Designing a minibinder against response regulator rcp1

The target is response regulator rcp1 from Pirellulaceae: MKISNAVVLLVEDNADDAYLTSVGFKRSDHDVTLHHVSNGEQCMEFLRKKGRFVDAPTPDIVLLDLNMPVMDGREVLAEISQDERLRRIRLLVLTTSDSPQDLAIAYEHGCASYIVKPFDLHDLQHTVDQICDYWFDITSLPTKA

The starting binder sequence: GIDEMLDELAEMAVDVIMNYDSDDIEELVEDFVSALIDFIEAVGEDIEEEDLEELLELLQELIEAPPSELDKRAYRLLRFILRYRRKYRERQRQ

All structures and binding outcomes described here are computational predictions, and none comes from an assay.

1. The first design changed the binder by I to W at position 17, Y to H at position 75 and L to I at position 82, and predicted binding worsened sharply. Binder I17 had rested against target L121, and binder L82 against target D16 and Y19. The variant could not be placed reliably. Tryptophan may have been too bulky, but its effect was not isolated.

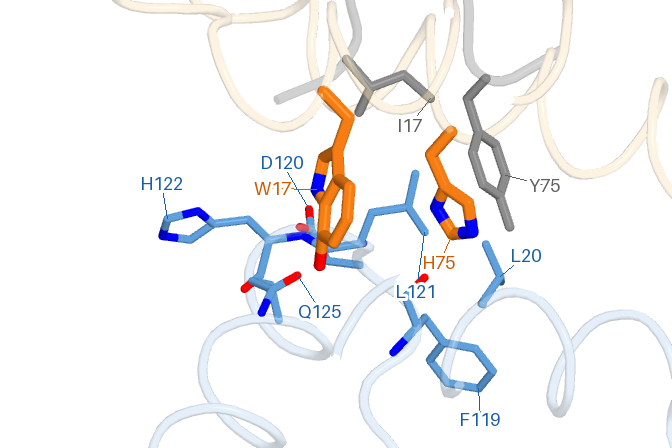
I to W at position 17 and Y to H at position 75 near target L20, L121 and H122, with old side chains gray, new ones orange and target residues blue. In every panel, a dashed line is a polar contact in that particular model; only those that persist from model to model count as bonds in the text.

2. Benchmarked against the parent sequence, still the starting binder, E to A at position 4 ranked about equally for predicted binding. Neither side chain at this helix 1 position engaged the target steadily, which probably explains the tolerance, although binder V14 lost contact with target L121. The substitution was not kept.

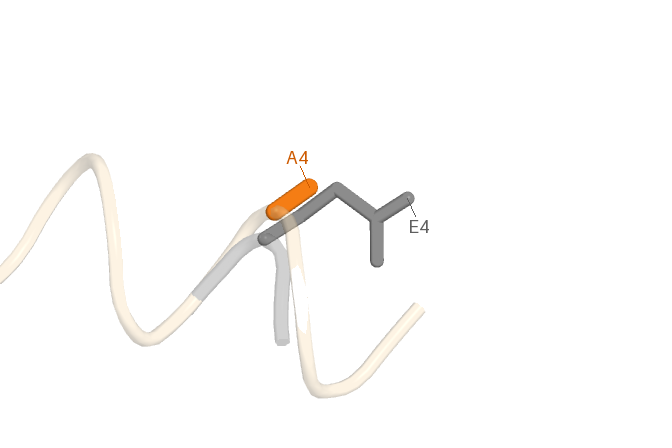
E to A at position 4, with no target residue close enough to draw.

3. The design with D to V at position 15, Y to R at position 20, D to T at position 71 and L to G at position 78 was predicted to bind far worse. No convincing complex emerged. Valine could not keep the salt bridge from binder D15 to target R27, and glycine may have destabilized helix 4, though the other substitutions could also have contributed.

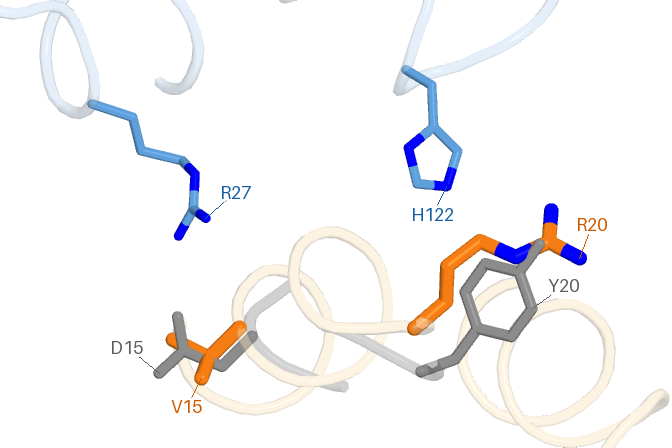
Y to R at position 20 and D to V at position 15, overlaid on the parent pose near target R27 and H122.

4. Next came Y to K at position 20, D to E at position 51 and Q to R at position 92, and predicted binding held. Binder loop residue Y20 had leaned on target H122, whereas lysine found no steady partner, suggesting that this contact was dispensable. The other two positions made no lasting contact, and the parent sequence was retained.

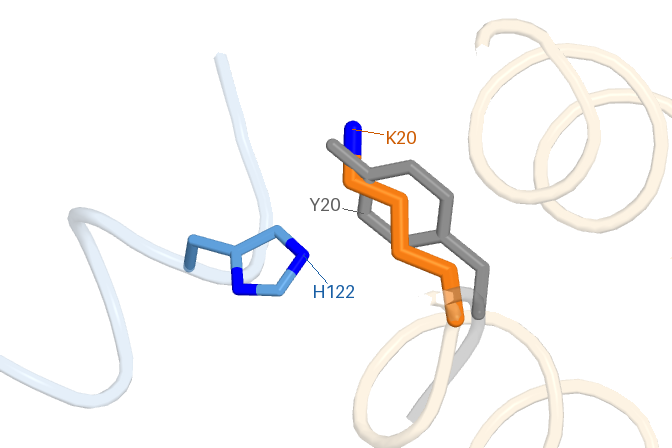
Y to K at position 20 beside target H122.

5. Against the parent sequence, D to Q at position 15, L to H at position 82 and R to M at position 85 ranked far lower for predicted binding. All three original residues had contacted the target, at R27, D16 or Y19, and the variant had no dependable placement. Losing a salt bridge while putting polar histidine against target Y19 was plausibly too costly.

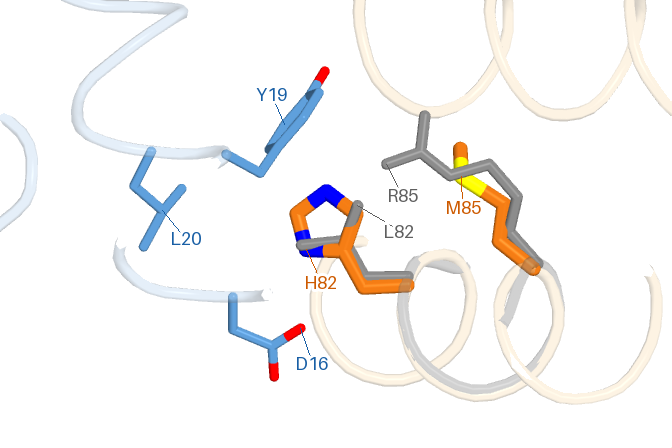
L to H at position 82 and R to M at position 85, overlaid on the parent pose near target D16, Y19 and L20.

6. The design with I to V at position 17, E to G at position 45 and K to E at position 87 was predicted to bind better, and became the parent sequence. Valine preserved the packing against target L121 and the backbone hydrogen bond to target H122, while binder L82 gained contact with target L20. The smaller side chain may have let the helices settle differently, but positions 45 and 87, neither steadily touching the target, could have acted indirectly.

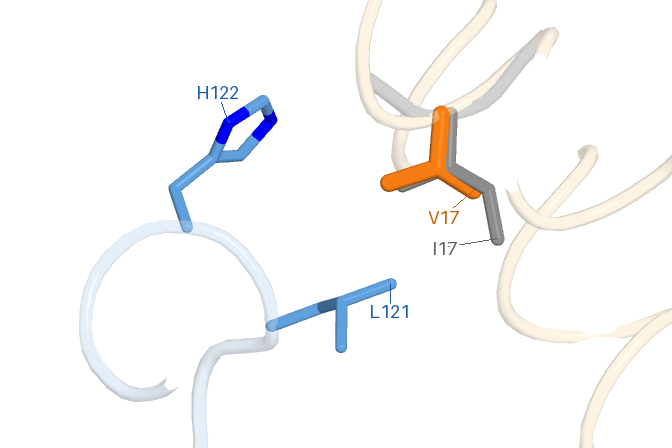
I to V at position 17 beside target L121 and H122.

7. With R to N at position 83, R to M at position 85 and R to Y at position 86, all in helix 4, predicted binding worsened. Position 85 let go of target Y19, and position 86 traded its salt bridge with target D16 for a glancing contact with target A15. Binder R79 paired with that aspartate instead, apparently without making up the loss.

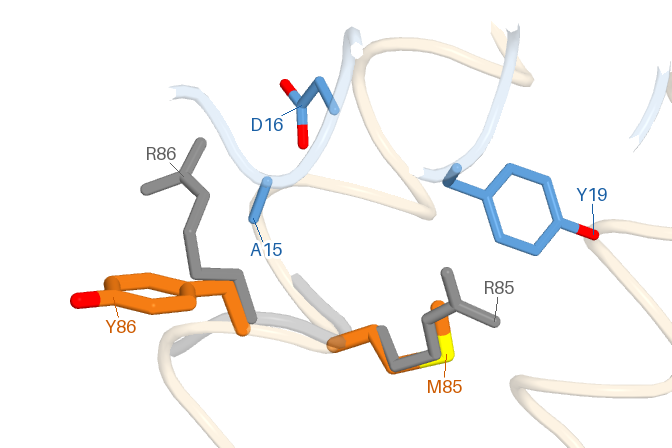
R to Y at position 86 and R to M at position 85 near target A15, D16 and Y19.

8. Compared with the parent sequence, E to Q at position 11, Y to H at position 75 and L to Y at position 78 ranked far lower for predicted binding. Binder E11 had formed a salt bridge with target K26, while binder Y75 and L78 covered target L121 and L20, respectively. The new arrangement was uncertain, but lost charge and a poorer fit over those leucines are both reasonable explanations.

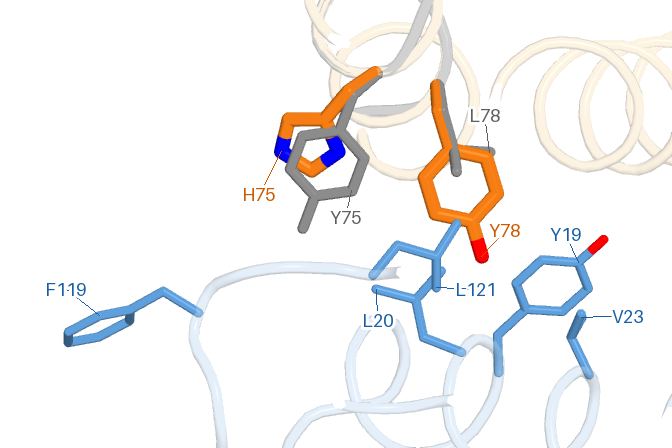
Y to H at position 75 and L to Y at position 78, overlaid on the parent pose near target L20, F119 and L121.

9. The design with D to E at position 15, D to Q at position 21, S to G at position 68 and L to V at position 77 was predicted to bind better, and all four were carried forward. The longer glutamate kept the salt bridge to target R27, and the other three positions had no steady target partner. Binder V17 lost its backbone hydrogen bond to target H122, so the contacts do not explain the gain.

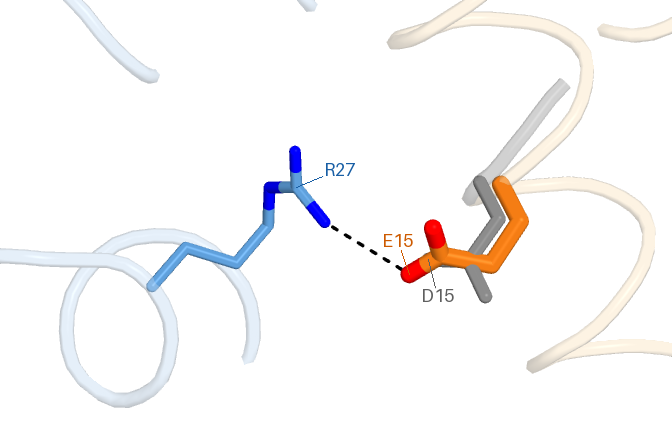
D to E at position 15 beside target R27.

10. The next substitutions were E to K at position 15, D to N at position 71 and L to N at position 78, and predicted binding fell steeply. No reliable complex was obtained. Lysine would put like charge beside target R27, and binder N78 a polar amide beside target L20 and L121. The hydrogen bond from binder D71 to target H122 may also have suffered.

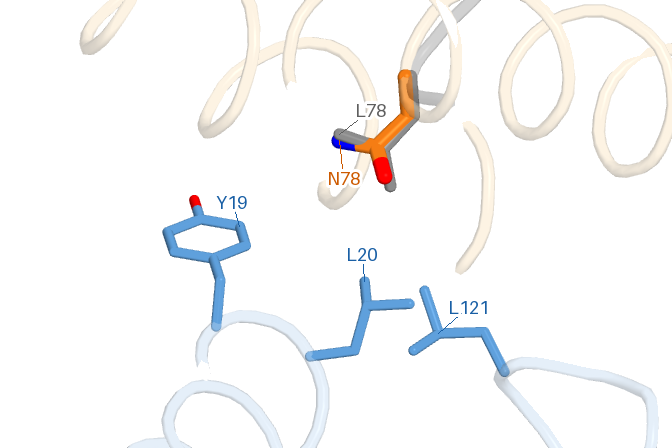
L to N at position 78, overlaid on the parent pose near target Y19, L20 and L121.

11. Set against the parent sequence, R to K at position 73 ranked about equally for predicted binding. This helix 4 exchange preserved the positive charge, and neither residue consistently reached the target. It was not adopted.

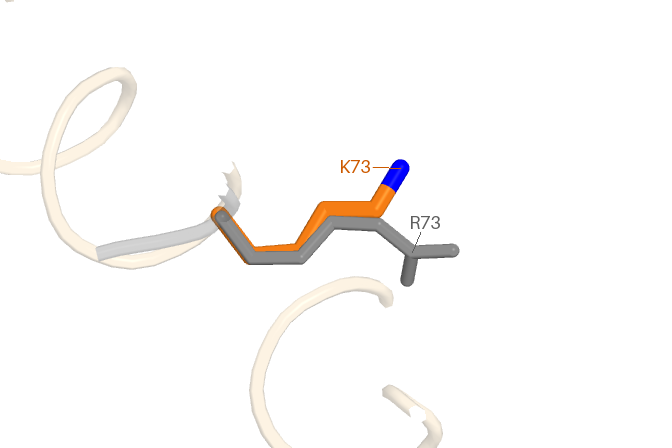
R to K at position 73, with no target residue near enough to show.

12. The design with D to E at position 71, L to T at position 82 and R to E at position 83 was predicted to bind far worse. Its position on the target was unresolved. Binder L82 had spanned target D16, Y19 and L20, which the shorter, polar threonine probably could not do, and binder E83 may have repelled target D16.

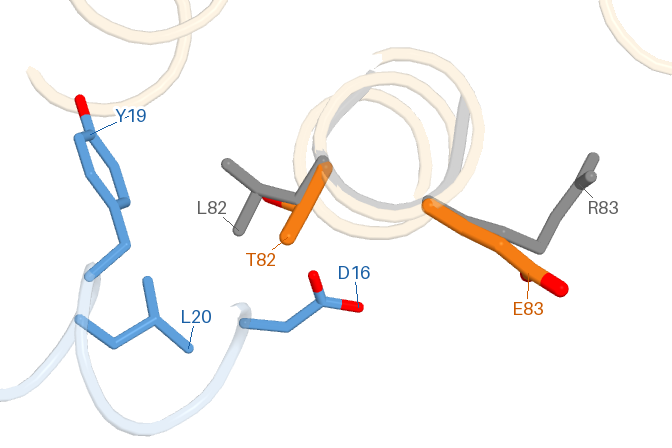
L to T at position 82 and R to E at position 83, overlaid on the parent pose near target D16, Y19 and L20.

13. With M to F at position 18 alone, predicted binding improved, giving a new parent sequence. Phenylalanine kept methionine's contacts with target R27, L121 and Q125 and added H122, suggesting that a broad, rigid ring filled this site better. Binder Y75 also gained a hydrogen bond to the backbone of target F119. The improvement came despite binder E15 losing its salt bridge to target R27, and binder R85 its packing against target Y19.

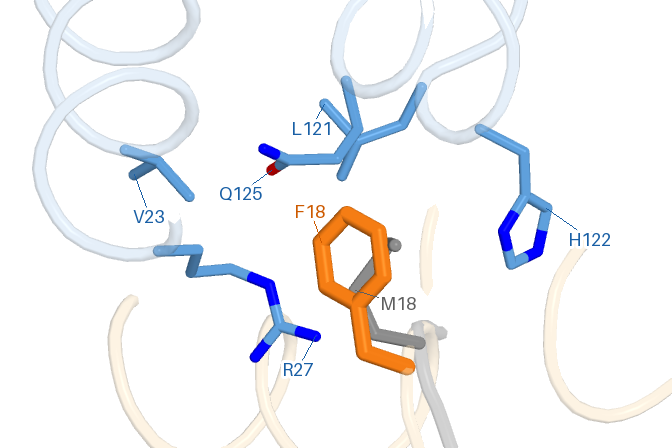
M to F at position 18 among target R27, L121, H122 and Q125.

14. Benchmarked against that parent sequence, F to Y at position 18, Y to H at position 20, L to M at position 78 and L to N at position 82 ranked far lower for predicted binding. The variant found no credible binding arrangement. Added polarity at positions 18 and 82, both previously packed against the target, is a plausible cause, though no substitution can be singled out.

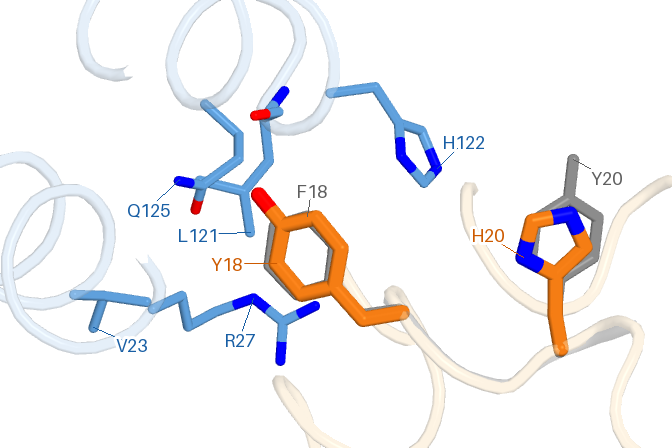
F to Y at position 18 and Y to H at position 20, overlaid on the parent pose near target R27, L121 and H122.

15. The design with L to M at position 78, R to N at position 79, L to I at position 82 and R to Q at position 85 was predicted to bind far worse. Both binder leucines had rested on target L20, and the variant could not be placed with confidence. Their replacements were still hydrophobic, so shape may matter here, but the lost arginines could equally be responsible.

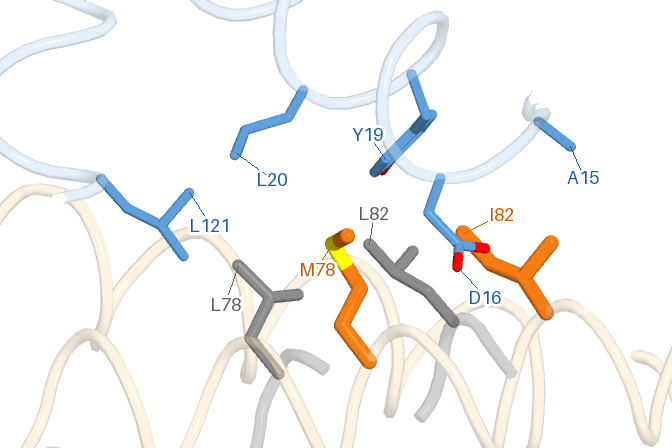
L to I at position 82 and L to M at position 78 near target D16, Y19 and L20.

16. With R to M at position 79 alone, predicted binding worsened greatly. Arginine had made no steady target contact. Methionine settled against target L20, while binder Y75 and L78 both lost their packing there, and binder E15 regained its salt bridge to target R27. The new hydrophobic contact may have displaced better ones.

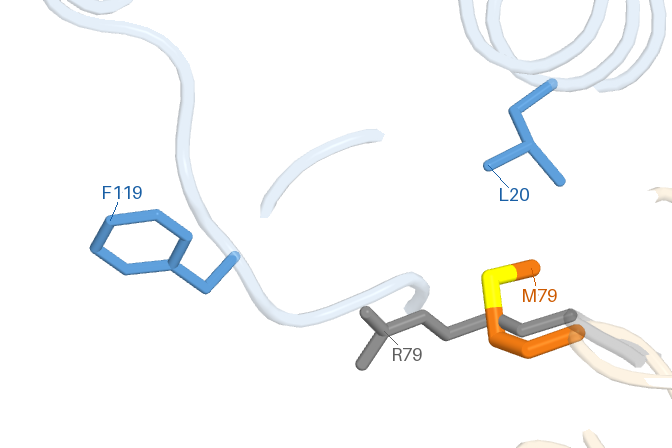
R to M at position 79 near target L20 and F119.

The best was design 13, which also carried the substitutions of designs 6 and 9 and ranked far above the starting binder for predicted binding. Its sequence: GIDEMLDELAEMAVEVVFNYQSDDIEELVEDFVSALIDFIEAVGGDIEEEDLEELLELLQELIEAPPGELDKRAYRVLRFILRYRREYRERQRQ

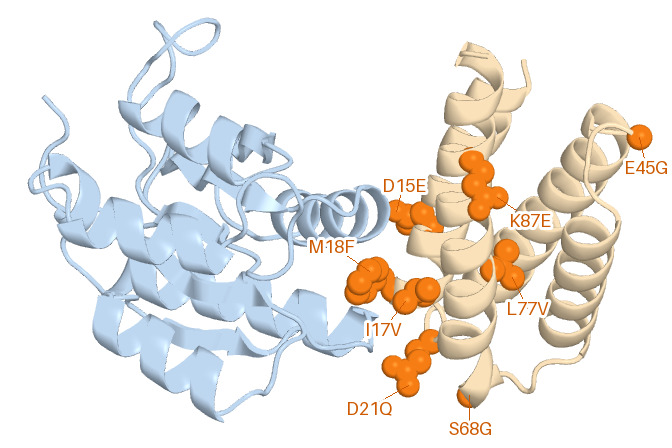
The whole final complex, with the target pale blue, the binder pale orange and side chains that differ from the start as orange spheres.

The predictions favor a largely hydrophobic face on binder helices 1 and 4, which was modelled confidently in the best design. On helix 1, that means small A10 against target Y19, valines at positions 14 and 17 against target V23 and L121, and phenylalanine at position 18 among target R27, L121, H122 and Q125. That phenylalanine was the only gain traced to a single substitution.

On helix 4, they favor tyrosine at position 75, covering target L20, F119 and L121 and bonding to the F119 backbone, with leucine at position 78 on target L20 and leucine at position 82 across target D16, Y19 and L20. Polar partners flank this patch, with binder D71 hydrogen bonding to target H122 and binder R86 pairing with target D16.

The predictions argue against methionine at position 79 and, less directly, against replacing Y75, L78 or L82 or removing the acid at binder position 15. Every design making those latter changes fared far worse, although each carried several substitutions.